# Mutating a nanobody against an MmcQ/YjbR family protein

The target, an MmcQ/YjbR family DNA-binding protein from Actinocatenispora: MAGATFEQVRGIALGLPGAEEVSTWGTETVFQVGGKMFAVAAPDEPHATVKSTPDEQASLVARDPDTYAVAPTTGRFGWVRVELARVDPAALRALLVAAWRAAAPRRLTTGYDTEPT

The starting binder, a 119-residue nanobody: EVQLVESGGGLVKPGGSLRLSCAASGFTVIYAYNAWFRQAPGKEREFVSKISDDGYTSYADSVKGRFTISRDNAKNSLYLQMNSLRAEDTAVYYCARRDILGDLFKSIWGQGTLVTVSS

Predicted structure:
């Protein structure tokens, strides 16, 4: 059974170029780049909310509705709620990278895509 | 322009209860993130409670078991039920609400309502 933790969300997000965390409202952590949010999570909450697109959100929910859901209010902008205890860590990484790419300035995304790792 | 208006503050004896309300005016904006903060005289503003987009609630340790946050999206309202009030709960209570417009962060704050807990 795969699964992920808040610390894995945090580790992946902060490993992305220019990504920052802002702690708000108790334990809530916002991950942003260039002043734009791409994920929200908290160590005492079972979900992370990750920026996506309406098409990808629908695909994720259709493919695995126990893991992915439309976020209750931000879902109108394509954000997806991710059940951390169920998500495959590789899938979580892919979602966070995609979210960061959508938010990040082009200079950062171009360097990331061409950087050998 | 959206304004947040808190109500329900007042003077209450120790052990009493109050229910705070926060209403938004101007627009029918659904706020994904909602919180209460408080500020006692001479102290920094501190977190009291939040309710997340998916309805998950969180409380400062000092109020757990005594305060309950709730929201009513149909009325665009946020509430704080405060029970077993103590002198140290005396403060101005602020609601804060936040919306995400695409990938941008917008927070707004109310003007505050005074709660005084005194014999």
């Amino acid at each position: 059974m795969a699964g992920a933790t808040f610390e894995q969300v945090r580790g992946i997000a902060l490993g992305l170029p220019g990504a920052e965390e802002v702690s708000t409202w108790g334990t809530e952590t916002v991950f942003q780049v260039g002043g734009k949010m791409f994920a929200v999570a908290a160590p005492d909450e079972p979900h992370a909310t990750v920026k996506s697109t309406p098409d990808e959100q629908a695909s994720l929910v259709a493919r695995d509705p126990d893991t992915y859901a439309v976020a209750p209010t931000t879902g109108r902008f394509g954000w997806v709620r991710v059940e951390l205890a169920r998500v495959d860590p590789a899938a979580l990484r892919a979602l966070l990278v995609a979210a960061w790419r959508a938010a990040a300035p082009r200079r950062l995304t171009t360097g990331y895509d061409t950087e050998p790792t | 322009e959206v304004q947040l208006v808190e109500s329900g503050g007042g003077l209450v004896k120790p052990g009493g209860s109050l229910r705070l309300s926060c209403a938004a005016s101007g627009f029918t904006v659904i706020y994904a993130y909602n919180a209460w903060f408080r500020q006692a005289p001479g102290k920094e503003r501190e977190f009291v409670s939040k309710i997340s987009d998916d309805g998950y609630t969180s409380y400062a340790d000092s109020v757990k078991g005594r305060f309950t946050i709730s929201r009513d999206n149909a009325k665009n309202s946020l509430y704080l039920q405060m029970n077993s009030l103590r002198a140290e709960d005396t403060a101005v209570y602020y609601c804060a609400r936040r919306d995400i417009l695409g990938d941008l962060f917008k927070s707004i704050w109310g003007q505050g309502t005074l709660v005084t807990v005194s014999s």

## The site

Target W25 lies against binder Y33, A35, F37, F47, A96 and R98. CDR2 meets the target loops around E45 and T73, while CDR3 reaches target K36, M37, R76, F77 and W79.

All structures and binding changes here are computed predictions, not laboratory measurements. Numbering runs sequentially along each chain, without an antibody scheme, and residues belong to the binder unless assigned to the target. Each candidate is built on, and compared with, the best design so far: the incumbent.

## Candidate 1: N34S/F105L

Consider N34S/F105L, which is predicted to worsen binding. N34 only grazes target W25, while F105 rests on target M37. Leucine may cover that methionine less well, but the candidate has no reliable pose to show this. The start remains the incumbent.

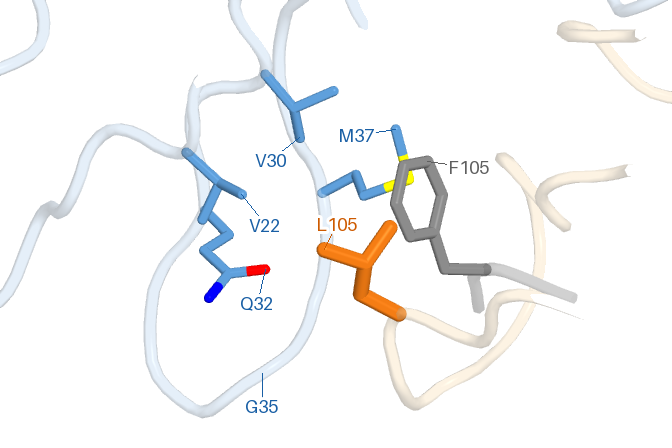
F105L near target V30 and M37, with the old side chain gray, the new one orange and target residues blue. Each close-up shows one of several predicted models, with close polar atoms joined by dashes; the discussion ignores those that don't recur across predictions.

## Candidate 2: D54N/F105Y

Versus the incumbent, D54N/F105Y is expected to bind about equally well. Position 54 trades its hydrogen bond to target H47 for one to target T49, and Y105 loses the packing on target M37. Y56 shifts its hydrogen bond from target D44 to target H47. Gains and losses may cancel, and neither mutation is kept.

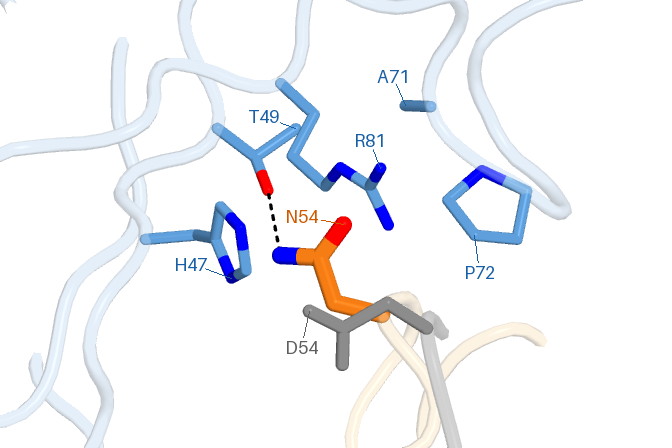
D54N beside target H47, T49 and R81.

## Candidate 3: R98V/G102I/S107V

R98V/G102I/S107V against the incumbent: the predicted advantage goes to the incumbent. Valine cannot reproduce R98's hydrogen bond to target T24 or its salt bridge with target E28. Isoleucine may also crowd the spot where G102's backbone bonds to target W79, although the new geometry is uncertain.

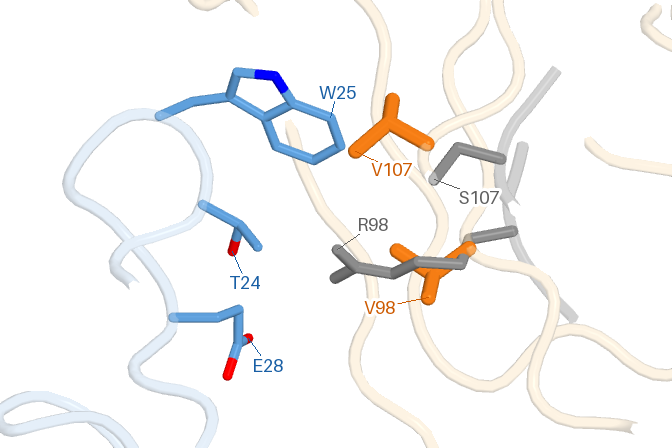
R98V and S107V with target T24, W25 and E28.

## Candidate 4: I30P/D53I/F105R

It would seem that I30P/D53I/F105R leaves predicted affinity lower. I30 and D53 both lie against target T73, with D53 hydrogen-bonding to it. Isoleucine lacks that polar group, and arginine puts a charge where F105 meets target M37. Either could hurt, but no dependable pose emerges.

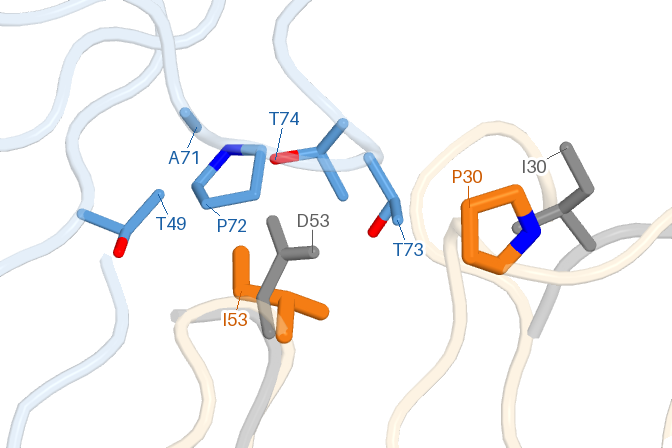
D53I and I30P, overlaid on the incumbent's pose, near target P72 and T73.

## Candidate 5: I30R/D53I/I100L

Consider I30R/D53I/I100L, which is modelled as weakening binding. D53's carboxylate goes again, and leucine reshapes a side chain that fits against target M37, T74 and W79. The recurrence casts suspicion on D53I without isolating it, and the new contacts are unresolved.

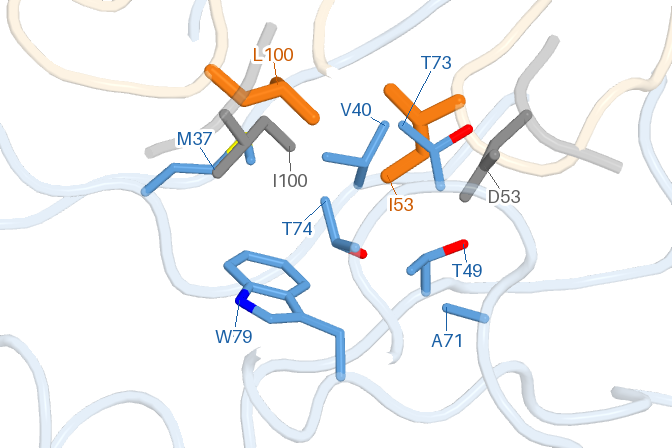
D53I and I100L among target M37, T73, T74 and W79.

## Candidate 6: D53F/Y56K/F105W

Versus the incumbent, D53F/Y56K/F105W is predicted to bind worse. Y56 lies along target D44, E45 and P46, bonding to the backbone of the first. Lysine might seem suited to this acidic loop, but it has no flat ring to pack there. With D53 and F105 also replaced and the placement uncertain, the cause stays open.

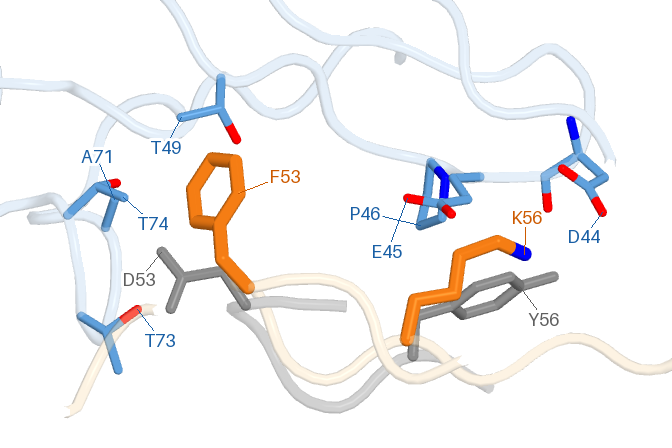
D53F and Y56K, overlaid on the incumbent's pose, near target D44, E45 and T73.

## Candidate 7: A32I/Y56N/A96Y

A32I/Y56N/A96Y against the incumbent: a large computed advantage to the incumbent. A96 sits against target W25 and A32 skims target T73 and T74, so larger residues may not fit. Y56 loses its ring too. There is no trustworthy pose to separate these effects.

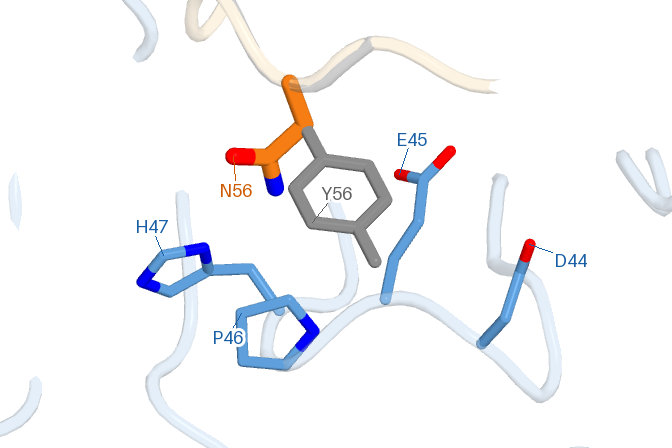
Y56N, overlaid on the incumbent's pose, beside target D44 through H47.

## Candidate 8: I30E/D54S/I100W

It would seem that I30E/D54S/I100W leaves predicted affinity about where it was. W100 retains isoleucine's partners and adds target V40, so this nonpolar patch appears to have room. Meanwhile, position 30 lets go of target T73 and position 54 loses its bond to target H47, perhaps offsetting any gain. The incumbent stays.

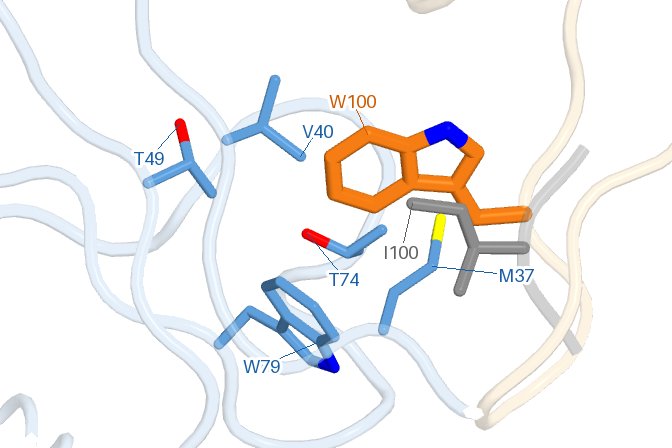
I100W among target M37, V40, T74 and W79.

## Candidate 9: Y56W/R97V/D103Y

Consider Y56W/R97V/D103Y, which is expected to impair binding. Tyrosine cannot keep D103's salt bridge with target K36, and tryptophan lacks Y56's hydroxyl. R97 only brushes target W25. Lost polar contacts are a plausible cause, but this complex cannot be modelled with confidence.

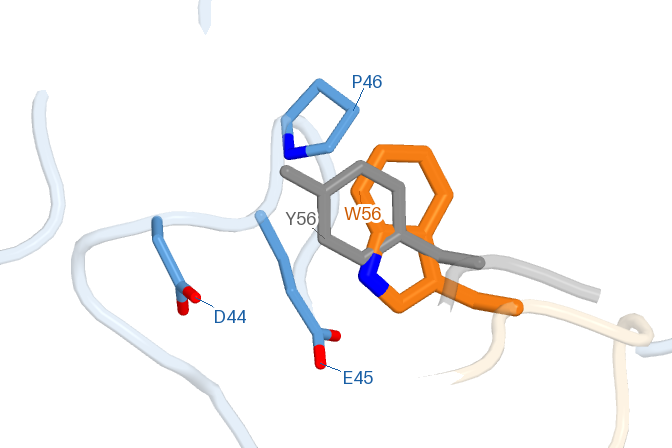
Y56W beside target D44, E45 and P46.

## Candidate 10: Y33F/Y56N/L104M

Versus the incumbent, Y33F/Y56N/L104M binds worse in the prediction. Phenylalanine preserves the ring that Y33 lays on target W25 and E28, and L104 has no steady partner to lose. That suggests Y56N as the cause, though without a settled pose the others cannot be excluded.

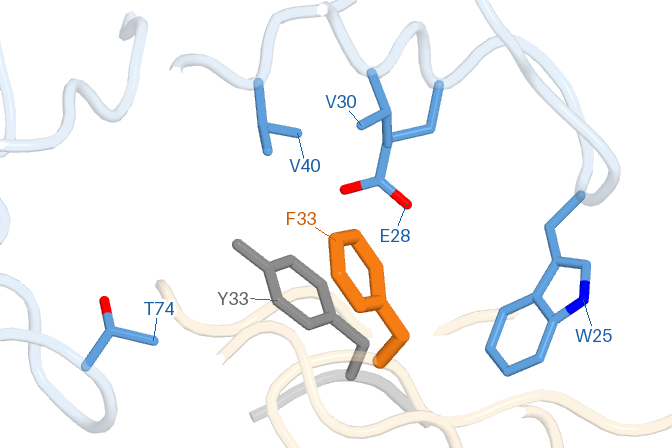
Y33F near target W25, E28 and V40.

## Candidate 11: I100T/L104R

I100T/L104R against the incumbent: roughly a tie in predicted binding. The smaller T100 gives up isoleucine's packing and merely grazes target T73 and T74, while R104 just reaches target M37. K50 gains a salt bridge with target E28, and D54 loses its bond to target H47. These shifts may balance, and the pair is not adopted.

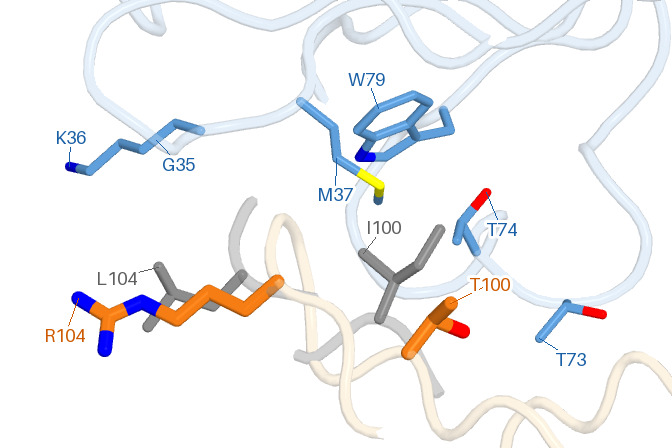
I100T and L104R with target M37, T73 and T74.

## Candidate 12: I30E/D54S/G102R

It would seem that I30E/D54S/G102R lowers modelled affinity. I30E/D54S is tolerated alongside I100W in candidate 8, which makes G102R the main suspect. Having no side chain may let glycine bring its backbone close to target W79, although the candidate's own contacts are uncertain.

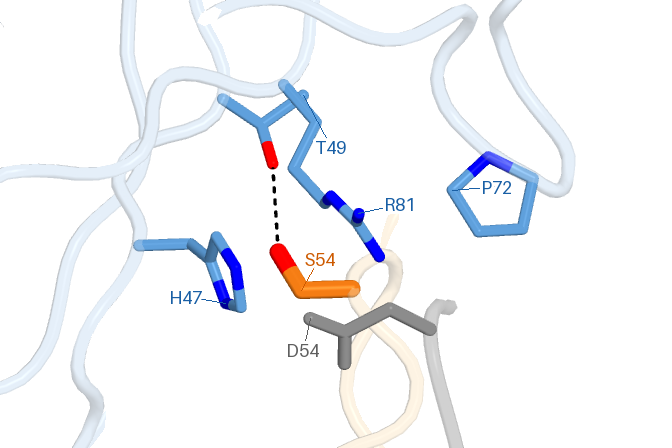
D54S near target H47, P72 and R81.

## Candidate 13: A35I/G102Y

Consider A35I/G102Y, which is predicted to weaken binding. Both mutations add bulk where a small residue meets the target: A35 at target W25, and G102 at target W79. Crowding is a reasonable inference, with no firm pose to confirm it.

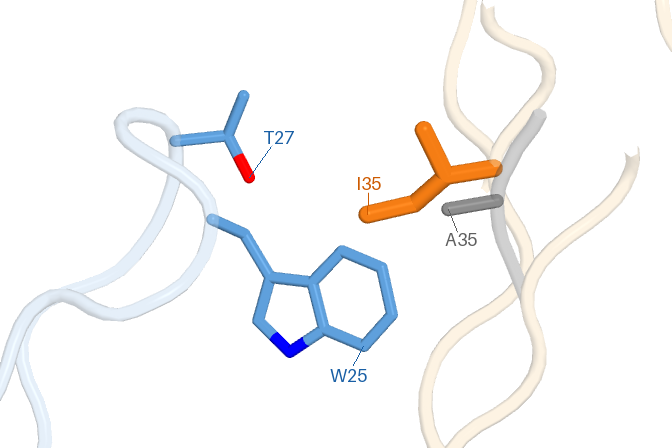
A35I beside target W25 and T27.

## Candidate 14: N34M/L104R/S107D

Versus the incumbent, N34M/L104R/S107D is predicted to bind far better. M34 and D107 only skim target W25, as their predecessors do, and R104 adds a light touch on target M37. Elsewhere, target E28 gains a hydrogen bond from Y33 and a salt bridge from K50, while D53 loosens its hold on target P72 and T73.

The effect may be indirect, but the contacts do not explain its size: both L104R and the K50 bridge also appear in candidate 11, a tie. All three mutations carry forward in the new incumbent.

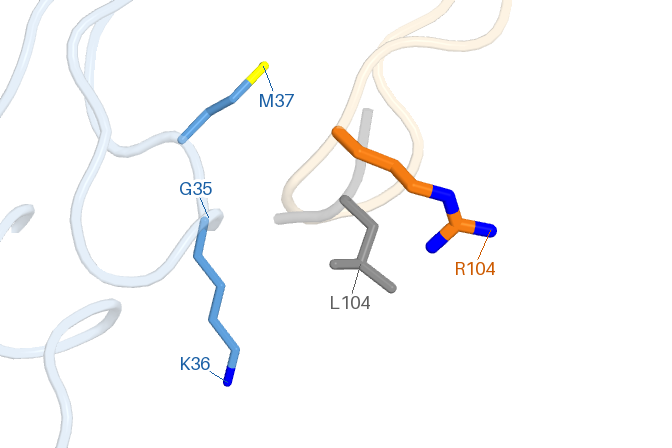
L104R near target G35, K36 and M37.

## Candidate 15: D54N/A96M/F105Y

D54N/A96M/F105Y against the incumbent: the modelled advantage lies with the incumbent. Neutral N54 loses the hydrogen bond to target H47 and the salt bridge D54 now makes with target R81. M96 loses contact with target W25, while Y105 keeps its packing. Since D54N/F105Y ties in candidate 2, A96M is the likelier culprit, though the background differs.

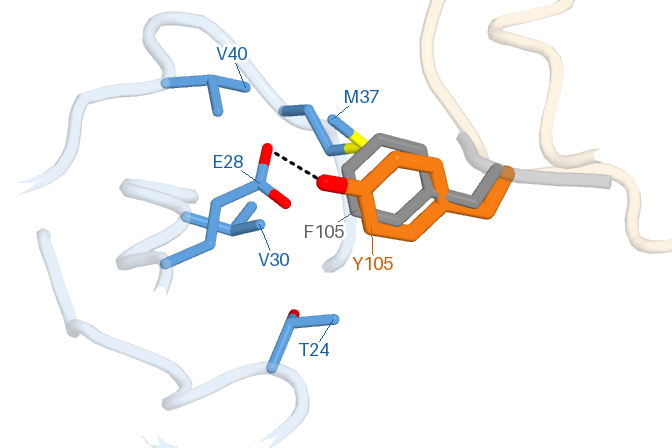
F105Y among target V30, M37 and V40.

## Candidate 16: D53E/R98N/G102V

It would seem that D53E/R98N/G102V leaves computed affinity far lower. In the incumbent, D53 bonds to target T73 and R81, R98 to target T24, and G102 to target W79. A longer acid, a shorter neutral residue and a branched side chain could each disturb these bonds. No reliable pose shows which does.

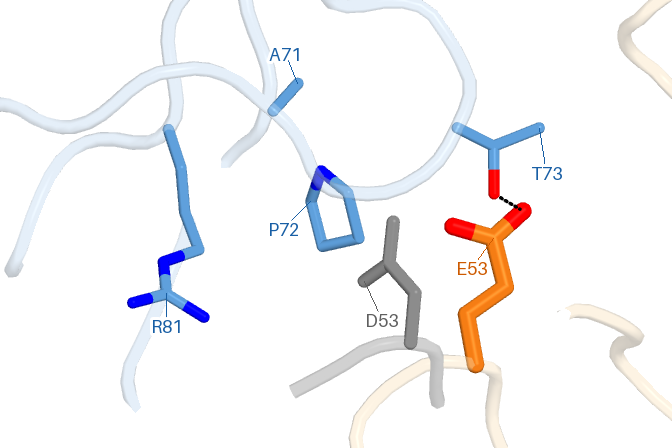
D53E beside target P72, T73 and R81.

## Candidate 17: D54S/I100T

Consider D54S/I100T, which is predicted to improve binding. S54 replaces the salt bridge to target R81 with a hydrogen bond. T100 leaves target M37 and W79 to lie against target T73, T74 and F77, and its backbone bonds to target R76. D53 regains contact with target P72 and the backbone of target T73.

Small polar residues may let this target loop settle closer. Both mutations appear in earlier ties, so the benefit probably depends on their pairing or the new background. Both are kept.

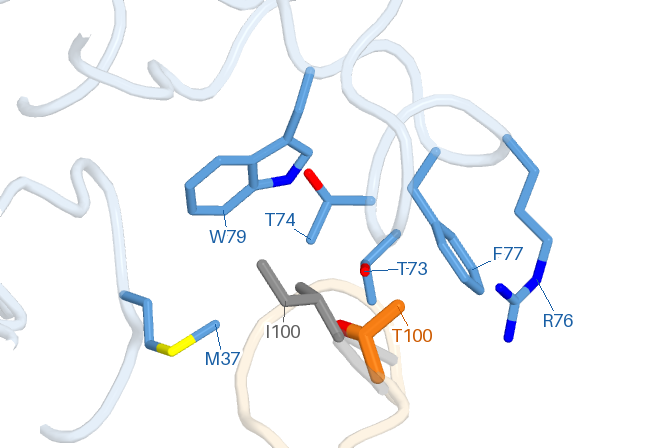
I100T among target T73, T74, R76 and F77.

## The final design

The best design overall carries N34M/D54S/I100T/L104R/S107D. It is predicted to bind far better than the start, with moderate confidence in the modelled interface.

Its sequence: EVQLVESGGGLVKPGGSLRLSCAASGFTVIYAYMAWFRQAPGKEREFVSKISDSGYTSYADSVKGRFTISRDNAKNSLYLQMNSLRAEDTAVYYCARRDTLGDRFKDIWGQGTLVTVSS

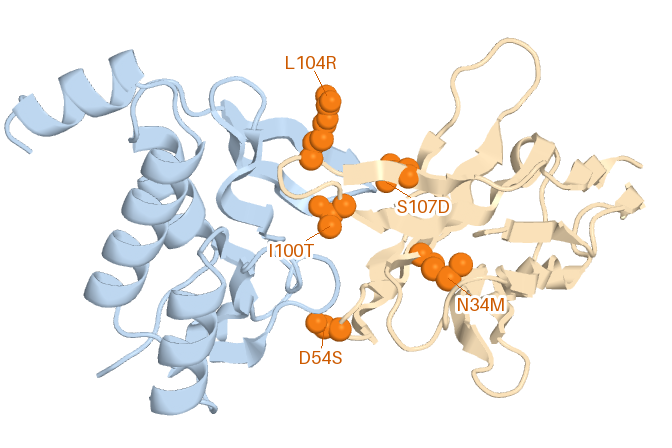
The final complex, with the target pale blue, the binder pale orange and side chains that differ from the start as orange spheres.

## What this target wants

Because every candidate combines mutations, preferences at single positions are inferences. Around target W25, the predictions favor keeping aromatic Y33, F37 and F47, small A35 and A96, and long, basic R98. Nearby, Y33 offers target E28 a hydrogen bond, and K50 supplies positive charge for target E28 and E45.

In CDR2, they favor aspartate at 53 for target T73 and tyrosine at 56 along target E45 to H47. In CDR3, they favor glycine at 102 against target W79, acidic D99 and D103 near target R76 and K36, and an aromatic ring at 105 over target M37.

Positions 54 and 100 are more permissive, with serine and threonine preferred together once M34, R104 and D107 are present. The predictions argue against adding bulk at 35, 96 or 102 and against replacing D53, Y56 or R98: every candidate that does so falls behind its incumbent.